The target was the tRNA 5-hydroxyuridine methyltransferase of Oceanobacillus.

Target sequence: MEKDIESYLENLLPASSGAADVLEKYAEINHVPIINRSSMHMINLILKMKQPEKILEVGTAIGYSALRMLEGASKANIVTIEKDANRYQEAITNIKEQKRDNQIEVIFGDAAEVMQELAEKKLQYDVIFIDAAKGQYQVYFDLADKMLMPGGVLITDNVLFRGMVFSNEEVPKKYKTLVRKLRSYNEMLVNHPDYHTSIIPMDDGVSISYKK

Starting minibinder sequence: VIDDKDLEFDPDSDEEFLRWMLERAEALGPATRRAIEKFLRDFRKSDDSPAERRKYKVFMAKVMRSLERGNARRNQ

Here is the predicted structure of the unmutated complex.
Amino acid sequence: MEKDIESYLENLLPASSGAADVLEKYAEINHVPIINRSSMHMINLILKMKQPEKILEVGTAIGYSALRMLEGASKANIVTIEKDANRYQEAITNIKEQKRDNQIEVIFGDAAEVMQELAEKKLQYDVIFIDAAKGQYQVYFDLADKMLMPGGVLITDNVLFRGMVFSNEEVPKKYKTLVRKLRSYNEMLVNHPDYHTSIIPMDDGVSISYKK
Amino acid sequence: VIDDKDLEFDPDSDEEFLRWMLERAEALGPATRRAIEKFLRDFRKSDDSPAERRKYKVFMAKVMRSLERGNARRNQ
């Protein structure tokens, strides 16, 4: 989609208020990557329709998306994983300030290792949101598939990576491996017999996969 | 929030910090324990100043107490 269409749609979004506004400004000033507002709004539409009880998030950062997801699914319990100690501490502070620490649990650790432990405990989730290390999406999917309930939804952010994934032009050398992995991941998702998948070209791309 | 007065180790002692952290990490889940152990290895190899190392020890004690609170909730 053209830049003008993206700007038009973004300007139609409700203004962020309260904690969301504060965290968005903090992230801009401190260069913390957080999910795009348009993508977050679409995810919350899905959450309002799904009304999940249990959400797993891969990649906490400062806790922004975890807190925002409770706007769409106010009664959900969220488990989220962060490996960076600074971001972990910021996230638990932000979550406690919003009095959501009884609904949002932040686990400090490597995402694949934590997910393996959760899967070994046979924990199950209604929604799984992957928003972390793009080179690890296949690993995260293999673990998520063990824990996602039938009828559950898997959401993967940033699957089109600056448009490089769908371009036929020469990919910069430093991104060749990542782009190949993302292409393979997208093809796997769309062709997977247990999932109905759509890839939405919003921002850097969001995949939405319904588990049969 | 944790300040220096609440610490159970001497923040100027790397050895007391390491012992304190490793002892408490035993009660955490394996993935979280490995993340702590990786931090401690990087901390040992660091050429940071004593003042910076002191800040990291205070910060990681705060992280450890947060992890212990989370772990207690999961075991209910």
């Amino acid at each position: 989609m053209e830049k003008d269409i993206e700007s038009y749609l973004e300007n139609l979004l409700p203004a962020s208020s309260g904690a969301a506004d504060v965290l968005e400004k903090y992230a801009e000033i401190n260069h913390v990557p957080i999910i795009n507002r348009s993508s977050m709004h679409m995810i919350n539409l899905i959450l309002k329709m799904k009304q999940p009880e249990k959400i797993l998030e891969v990649g906490t950062a400062i806790g922004y998306s975890a807190l925002r997801m409770l706007e769409g699914a106010s009664k959900a319990n969220i488990v989220t994983i962060e490996k960076d100690a600074n971001r972990y501490q910021e996230a638990i502070t932000n979550i406690k300030e919003q009095k959501r620490d009884n609904q949002i649990e932040v686990i400090f650790g490597d995402a694949a290792e934590v997910m393996q432990e959760l899967a070994e405990k046979k924990l199950q989730y209604d929604v799984i949101f992957i928003d972390a290390a793009k080179g690890q999406y296949q690993v995260y999917f293999d673990l998520a598939d063990k824990m996602l309930m039938p009828g559950g939804v898997l959401i993967t952010d940033n699957v089109l990576f600056r448009g490089m994934v769908f371009s036929n032009e020469e990919v910069p050398k430093k991104y060749k491996t990542l782009v190949r992995k993302l292409r393979s991941y997208n093809e796997m998702l769309v062709n997977h017999p247990d999932y109905h998948t759509s890839i939405i070209p919003m921002d850097d791309g969001v995949s939405i996969s319904y588990k049969k | 929030v944790i300040d220096d007065k609440d610490l159970e180790f001497d923040p100027d002692s790397d050895e007391e910090f390491l012992r304190w952290m490793l002892e408490r990490a035993e009660a955490l889940g394996p993935a979280t324990r490995r993340a702590i152990e990786k931090f401690l290895r990087d901390f040992r190899k660091s050429d940071d100043s004593p003042a910076e190392r002191r800040k990291y020890k205070v910060f990681m004690a705060k992280v450890m107490r947060s992890l212990e609170r989370g772990n207690a909730r999961r075991n209910q």

All structures and changes in binding described here were computed predictions, not laboratory measurements.

Round 1 introduced L67I into helix 3 of the binder, where the leucine rested against the target's Y88 and F108. The binder with L67I was predicted to bind far more avidly than the starting design, and it became the current lead. I67 met the same two aromatic residues, while the binder's R73 lost a hydrogen bond to the backbone of target D101. These contacts did not explain the gain, though a side chain branched nearer the backbone may have fitted the rings better.

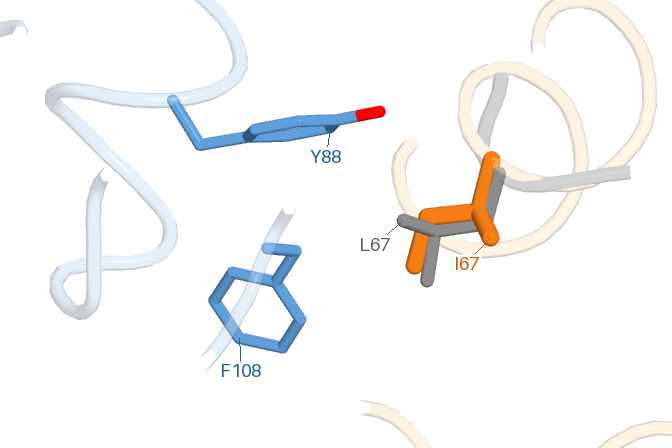
L67I beside target Y88 and F108, with the old side chain in gray, the new one in orange and target residues in blue. These views use one predicted model apiece and draw its polar contacts as dashes; the description keeps to bonds found in a majority of the models.

Round 2 made F39E in helix 2, replacing a phenylalanine that had no consistent contact with the target. The mutation was judged likely to benefit binding relative to the current lead and was carried forward. E39 only grazed the target's A85 and F108, too little to account for the improvement.

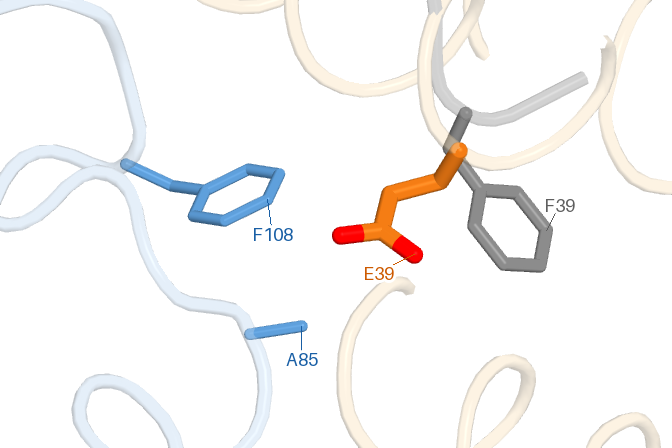
F39E with target A85 and F108.

Round 3 tried S66Y in helix 3, where the serine formed a hydrogen bond with the target's Q89. The computed verdict on the variant was strongly detrimental, and the current lead stood. The variant could not be placed on the target with confidence, so its contacts were unknown. A tyrosine ring was probably too large for the space that serine occupied beside Q89.

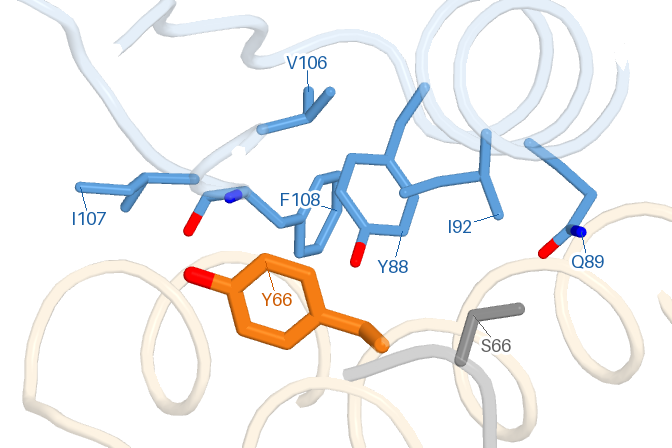
S66Y laid onto the earlier design's pose, near target Y88, Q89, I92 and F108.

Round 4 combined R34E+V63I. In helix 2, R34 had formed a salt bridge with target E113, and in helix 3, V63 had leaned on target Y88. Relative to the current lead, predicted binding deteriorated sharply, and the pair was dropped. E34 hardly reached E113, while I63 touched both Y88 and Q89 of the target. The broken salt bridge was a plausible cause, but this round alone could not separate the two mutations.

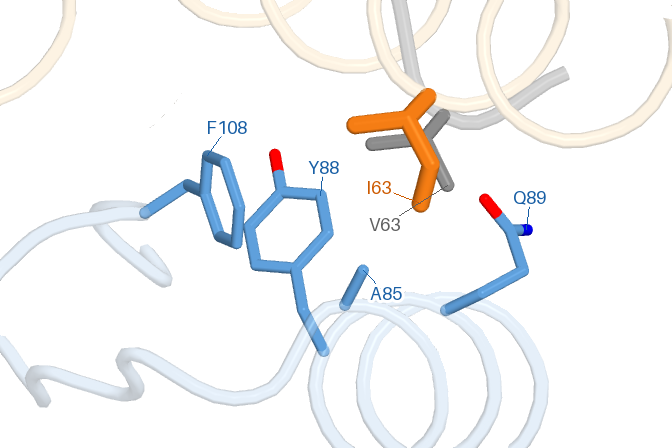
V63I among target A85, Y88, Q89 and F108.

Round 5 took R34E alone, again replacing the arginine paired with target E113. This binder was expected to bind far less avidly than the current lead and was set aside. E34 kept only a marginal contact with E113, and exchanging an attractive pair for two negative charges probably caused the loss. The charge reversal was thus sufficient for a large drop, which left the effect of V63I unresolved.

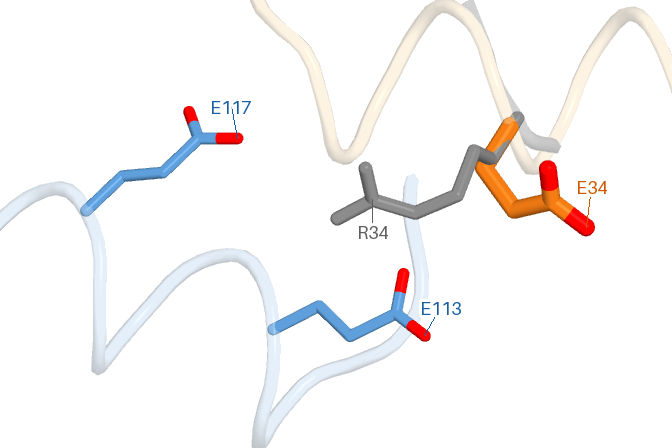
R34E with target E113 and E117.

Round 6 made F59M+K62R in helix 3. F59 had lain across the target's A85, N86 and Q89, and K62 had also touched Q89. The pair was predicted to be neutral for binding, so the current lead was retained. M59 held on to A85 and N86 but not Q89, R62 merely brushed Q89, and the binder's V63 gained a contact with A85. Methionine, long and nonpolar, seemed able to cover much of the same surface as the ring.

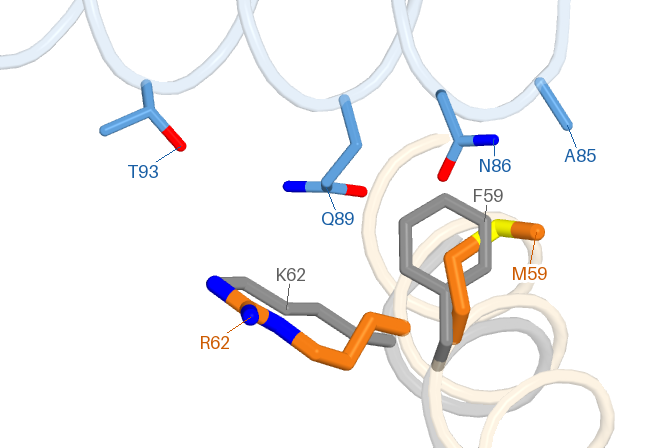
F59M+K62R with target A85, N86, Q89 and T93.

Round 7 applied I67L, returning leucine to the place where isoleucine met target Y88 and F108. Against the current lead, the modelled verdict was strongly detrimental, and isoleucine stayed. L67 again reached the same two partners. The result agreed with round 1, now with E39 present in the binder, and suggested that shape mattered here, since the two isomers have the same size and similar hydrophobicity.

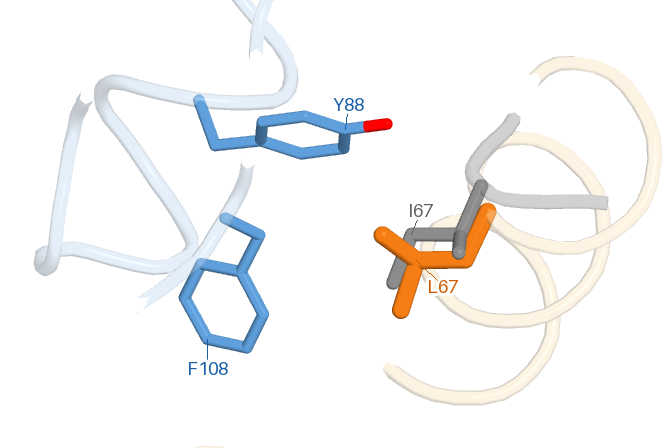
I67L beside target Y88 and F108.

Round 8 tested R74Q near the binder's C terminus, where the arginine lay against target E105 and formed a salt bridge with it. Predicted binding persisted essentially unchanged from the current lead, and the mutation was not adopted. Q74 stayed in contact with E105 without the charge pairing. That salt bridge apparently contributed little, perhaps because helix ends tend to be mobile and well solvated.

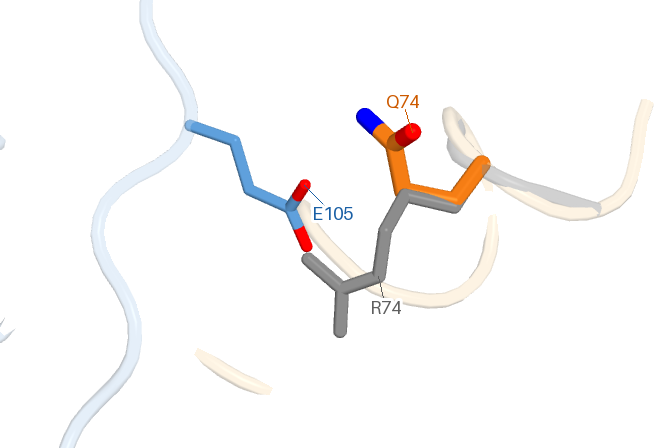
R74Q with target E105.

Round 9 placed A35L in helix 2, where the alanine's methyl group sat on target F108. The binder with A35L was expected to bind about as avidly as the current lead, which was kept. L35 retained F108 and extended to the target's K83 and G109. There seemed to be room for a larger side chain here, but touching more of the target brought no evident advantage.

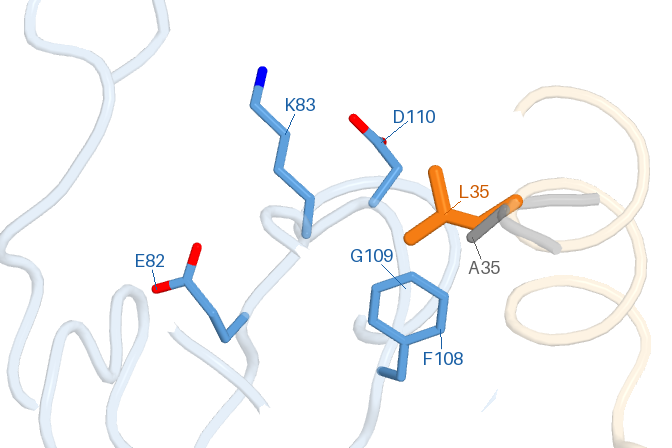
A35L near target K83, F108 and G109.

Round 10 paired A35V+F59S, changing the alanine on target F108 and the phenylalanine over target A85, N86 and Q89. The combination was predicted to be highly detrimental to binding relative to the current lead and was discarded. V35 touched the target's F108 and G109, but S59 had no lasting partner. Elsewhere, binder P30 parted from target E117 and binder K62 from Q89, while binder V63 picked up F108. Since position 35 had tolerated leucine, losing the large nonpolar side chain at 59 was the likelier cause, although neither mutation was tested alone.

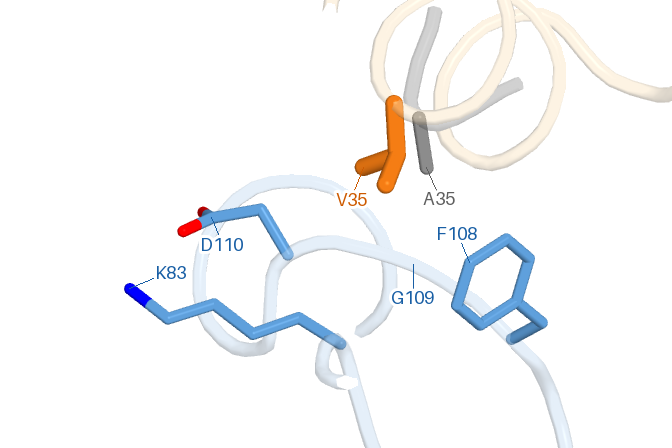
A35V with target K83, F108, G109 and D110.

Round 11 made V63L at the helix 3 valine that rested on target Y88. The computed verdict was detrimental compared with the current lead, so valine remained. L63 reached the target's A85 and F108 as well as Y88. The added contacts did not explain the decline, though the longer side chain may have kept the helix from settling as closely.

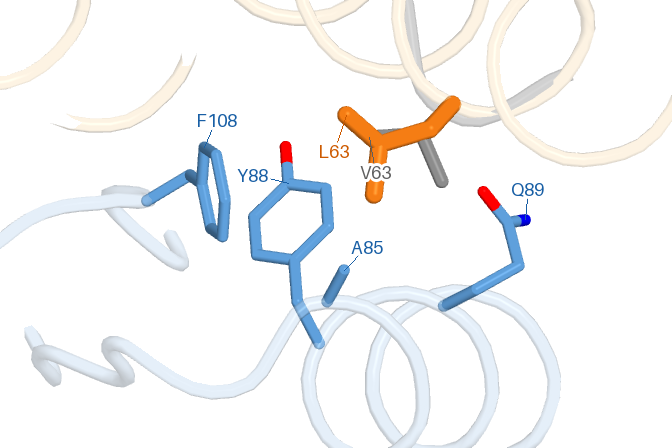
V63L among target A85, Y88, Q89 and F108.

Round 12 tried A31L in helix 2. The alanine had nestled against target E113 and V114, with its backbone hydrogen-bonded to target E117. Modelled binding deteriorated greatly relative to the current lead, and the mutation was rejected. No reliable bound arrangement emerged. With the binder's backbone so near the target, there was probably little room for more than a methyl group.

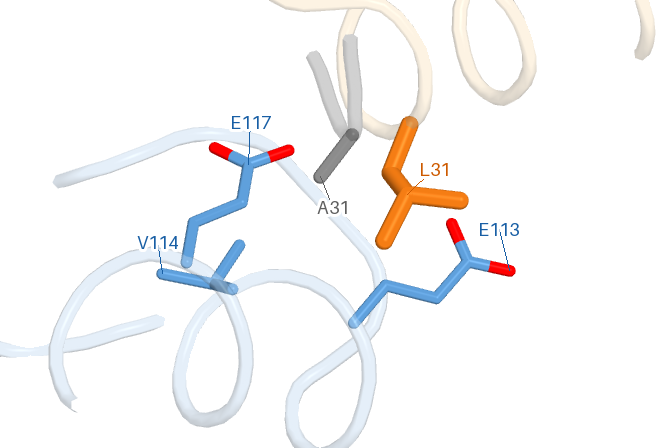
A31L laid onto the earlier design's pose, with target E113, V114 and E117.

Round 13 introduced A31Y+V63Y, replacing the alanine next to target E113, V114 and E117 and the valine on target Y88. This binder was predicted to bind far less avidly than the current lead and was not pursued. Its position on the target was too uncertain for contacts to be assigned. Both sites had already fared worse with leucine, so either tyrosine, or both, could have crowded the interface.

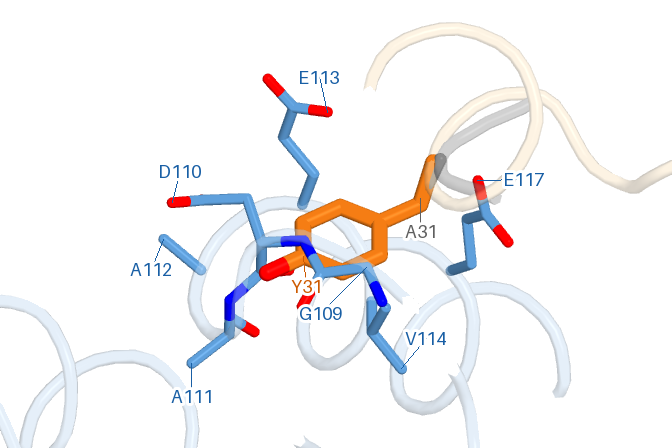
A31Y laid onto the earlier design's pose, near target residues including E113, V114 and E117.

Round 14 combined K62R+S66F at two helix 3 residues that shared target Q89, the lysine through packing and the serine through a hydrogen bond. The pair was judged likely to harm binding severely, and the current lead held. F66 lay against the target's Y88, Q89 and I92 without the hydrogen bond, while R62 only skimmed target Q89 and T93. K62R had been part of a neutral pair and S66Y had done badly alone, so suspicion fell on the exchange of a small hydroxyl-bearing side chain for a ring at 66.

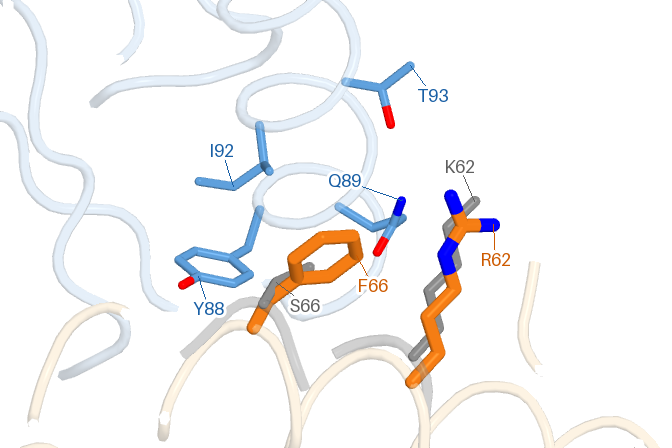
K62R+S66F with target Y88, Q89, I92 and T93.

Round 15 made K62S+R69E in helix 3. K62 had touched target Q89, whereas R69 had no regular partner on the target. The predicted verdict was beneficial, and the variant became the current lead with both mutations. E69 formed a salt bridge with target K96, S62 scarcely reached Q89, and the binder's V63 gained a contact with Q89. Replacing a positive charge with a negative one near a lysine offered a reasonable explanation, but the credit could not be divided between the mutations.

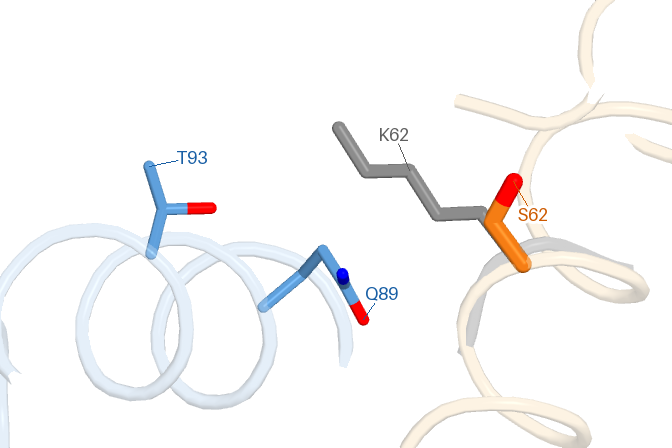
K62S with target Q89 and T93.

Round 16 tested R34L at the arginine that bridged to target E113. Relative to the new current lead, computed binding deteriorated steeply, and arginine was retained. L34 made only glancing contact with E113. In helix 3, V63 lost target Q89 and S66 lost a contact with target I92. Because an uncharged replacement also did badly, the earlier R34E result probably reflected the missing salt bridge and not just repulsion.

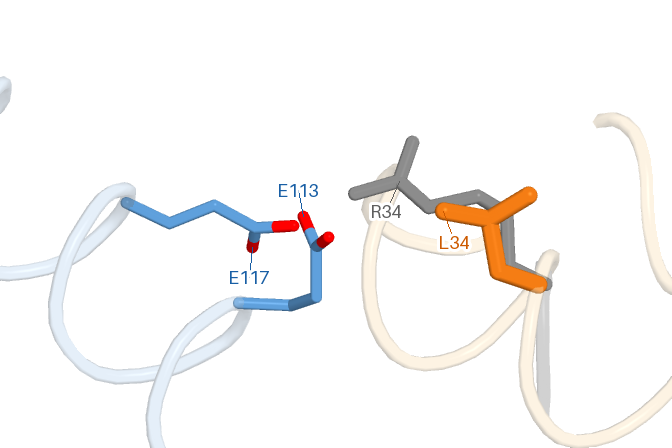
R34L with target E113 and E117.

Round 17 placed R73L near the end of helix 3, where the arginine formed a salt bridge with target D101. The binder with R73L was expected to bind about as avidly as the current lead, which stayed in place. L73 just brushed the target's D101 and N102. As at binder position 74, a charge pair near the terminus appeared dispensable.

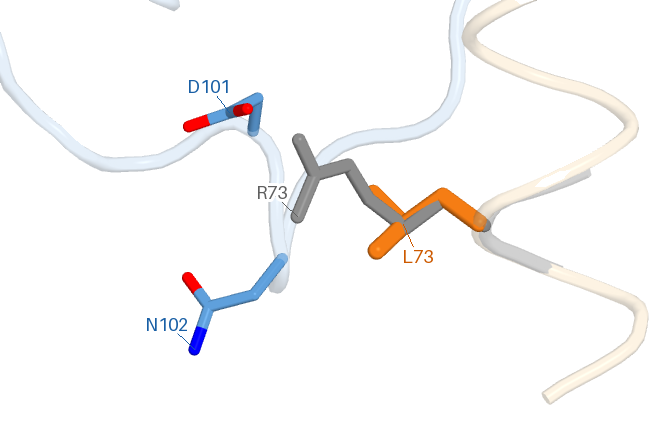
R73L with target D101 and N102.

Round 18 introduced A31H at the alanine that sat against target E113 and V114 and made a backbone hydrogen bond to target E117. The mutation was predicted to be strongly detrimental to binding relative to the current lead and was not kept. H31 touched all three residues and formed a hydrogen bond with E117, while the binder's S66 lost its contact with target I92. The local contacts gave no clear reason for the drop. As with leucine and tyrosine, extra bulk may have disturbed how the binder was seated.

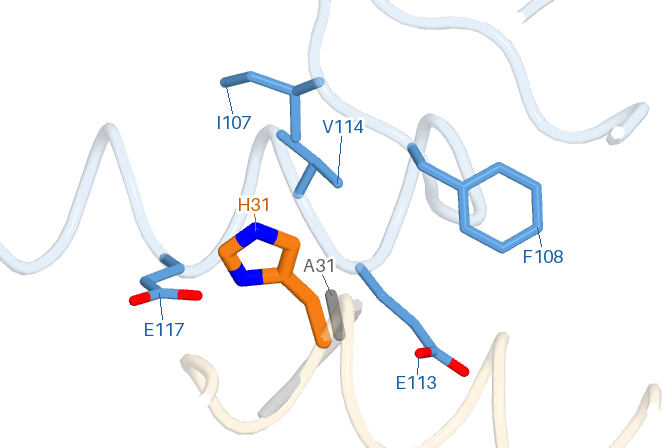
A31H with target I107, F108, E113, V114 and E117.

The best design overall was the lead from round 15, which carried F39E+K62S+L67I+R69E and was predicted to bind far better than the start, with a confidently modelled interface.

Its sequence: VIDDKDLEFDPDSDEEFLRWMLERAEALGPATRRAIEKELRDFRKSDDSPAERRKYKVFMASVMRSIEEGNARRNQ

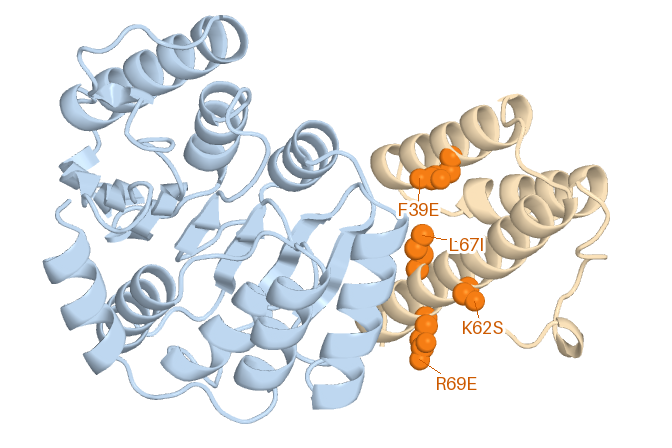
The whole final complex, with the target in pale blue, the binder in pale orange and the side chains that differ from the start as orange spheres.

Taken together, the predictions favored a binder whose helices 2 and 3 fitted closely around the target's Y88 and F108. Binder T32, A35 and I36 gathered on F108, with T32 also hydrogen-bonded to its backbone. Position 67 spanned both rings and strongly preferred isoleucine to leucine, while valine did better than leucine at 63. Position 59 appeared to need a sizeable nonpolar side chain, phenylalanine or methionine, over target A85 and N86, although it was changed only in paired mutations. Small residues were favored at two close approaches: alanine at 31, against target E113, V114 and E117, and serine at 66, hydrogen-bonded to target Q89.

Among the binder's charges, the predictions strongly favored arginine at 34, opposite target E113. They also favored glutamate at 39, for unclear reasons, and glutamate at 69, facing target K96, in combination with serine at 62. The salt bridges at 73 and 74 could each be given up, and position 35 accepted leucine. The changes to avoid, by these predictions, were added bulk at 31, aromatic rings at 66, leucine at 63 or 67, loss of the arginine at 34 and, probably, a small polar residue at 59.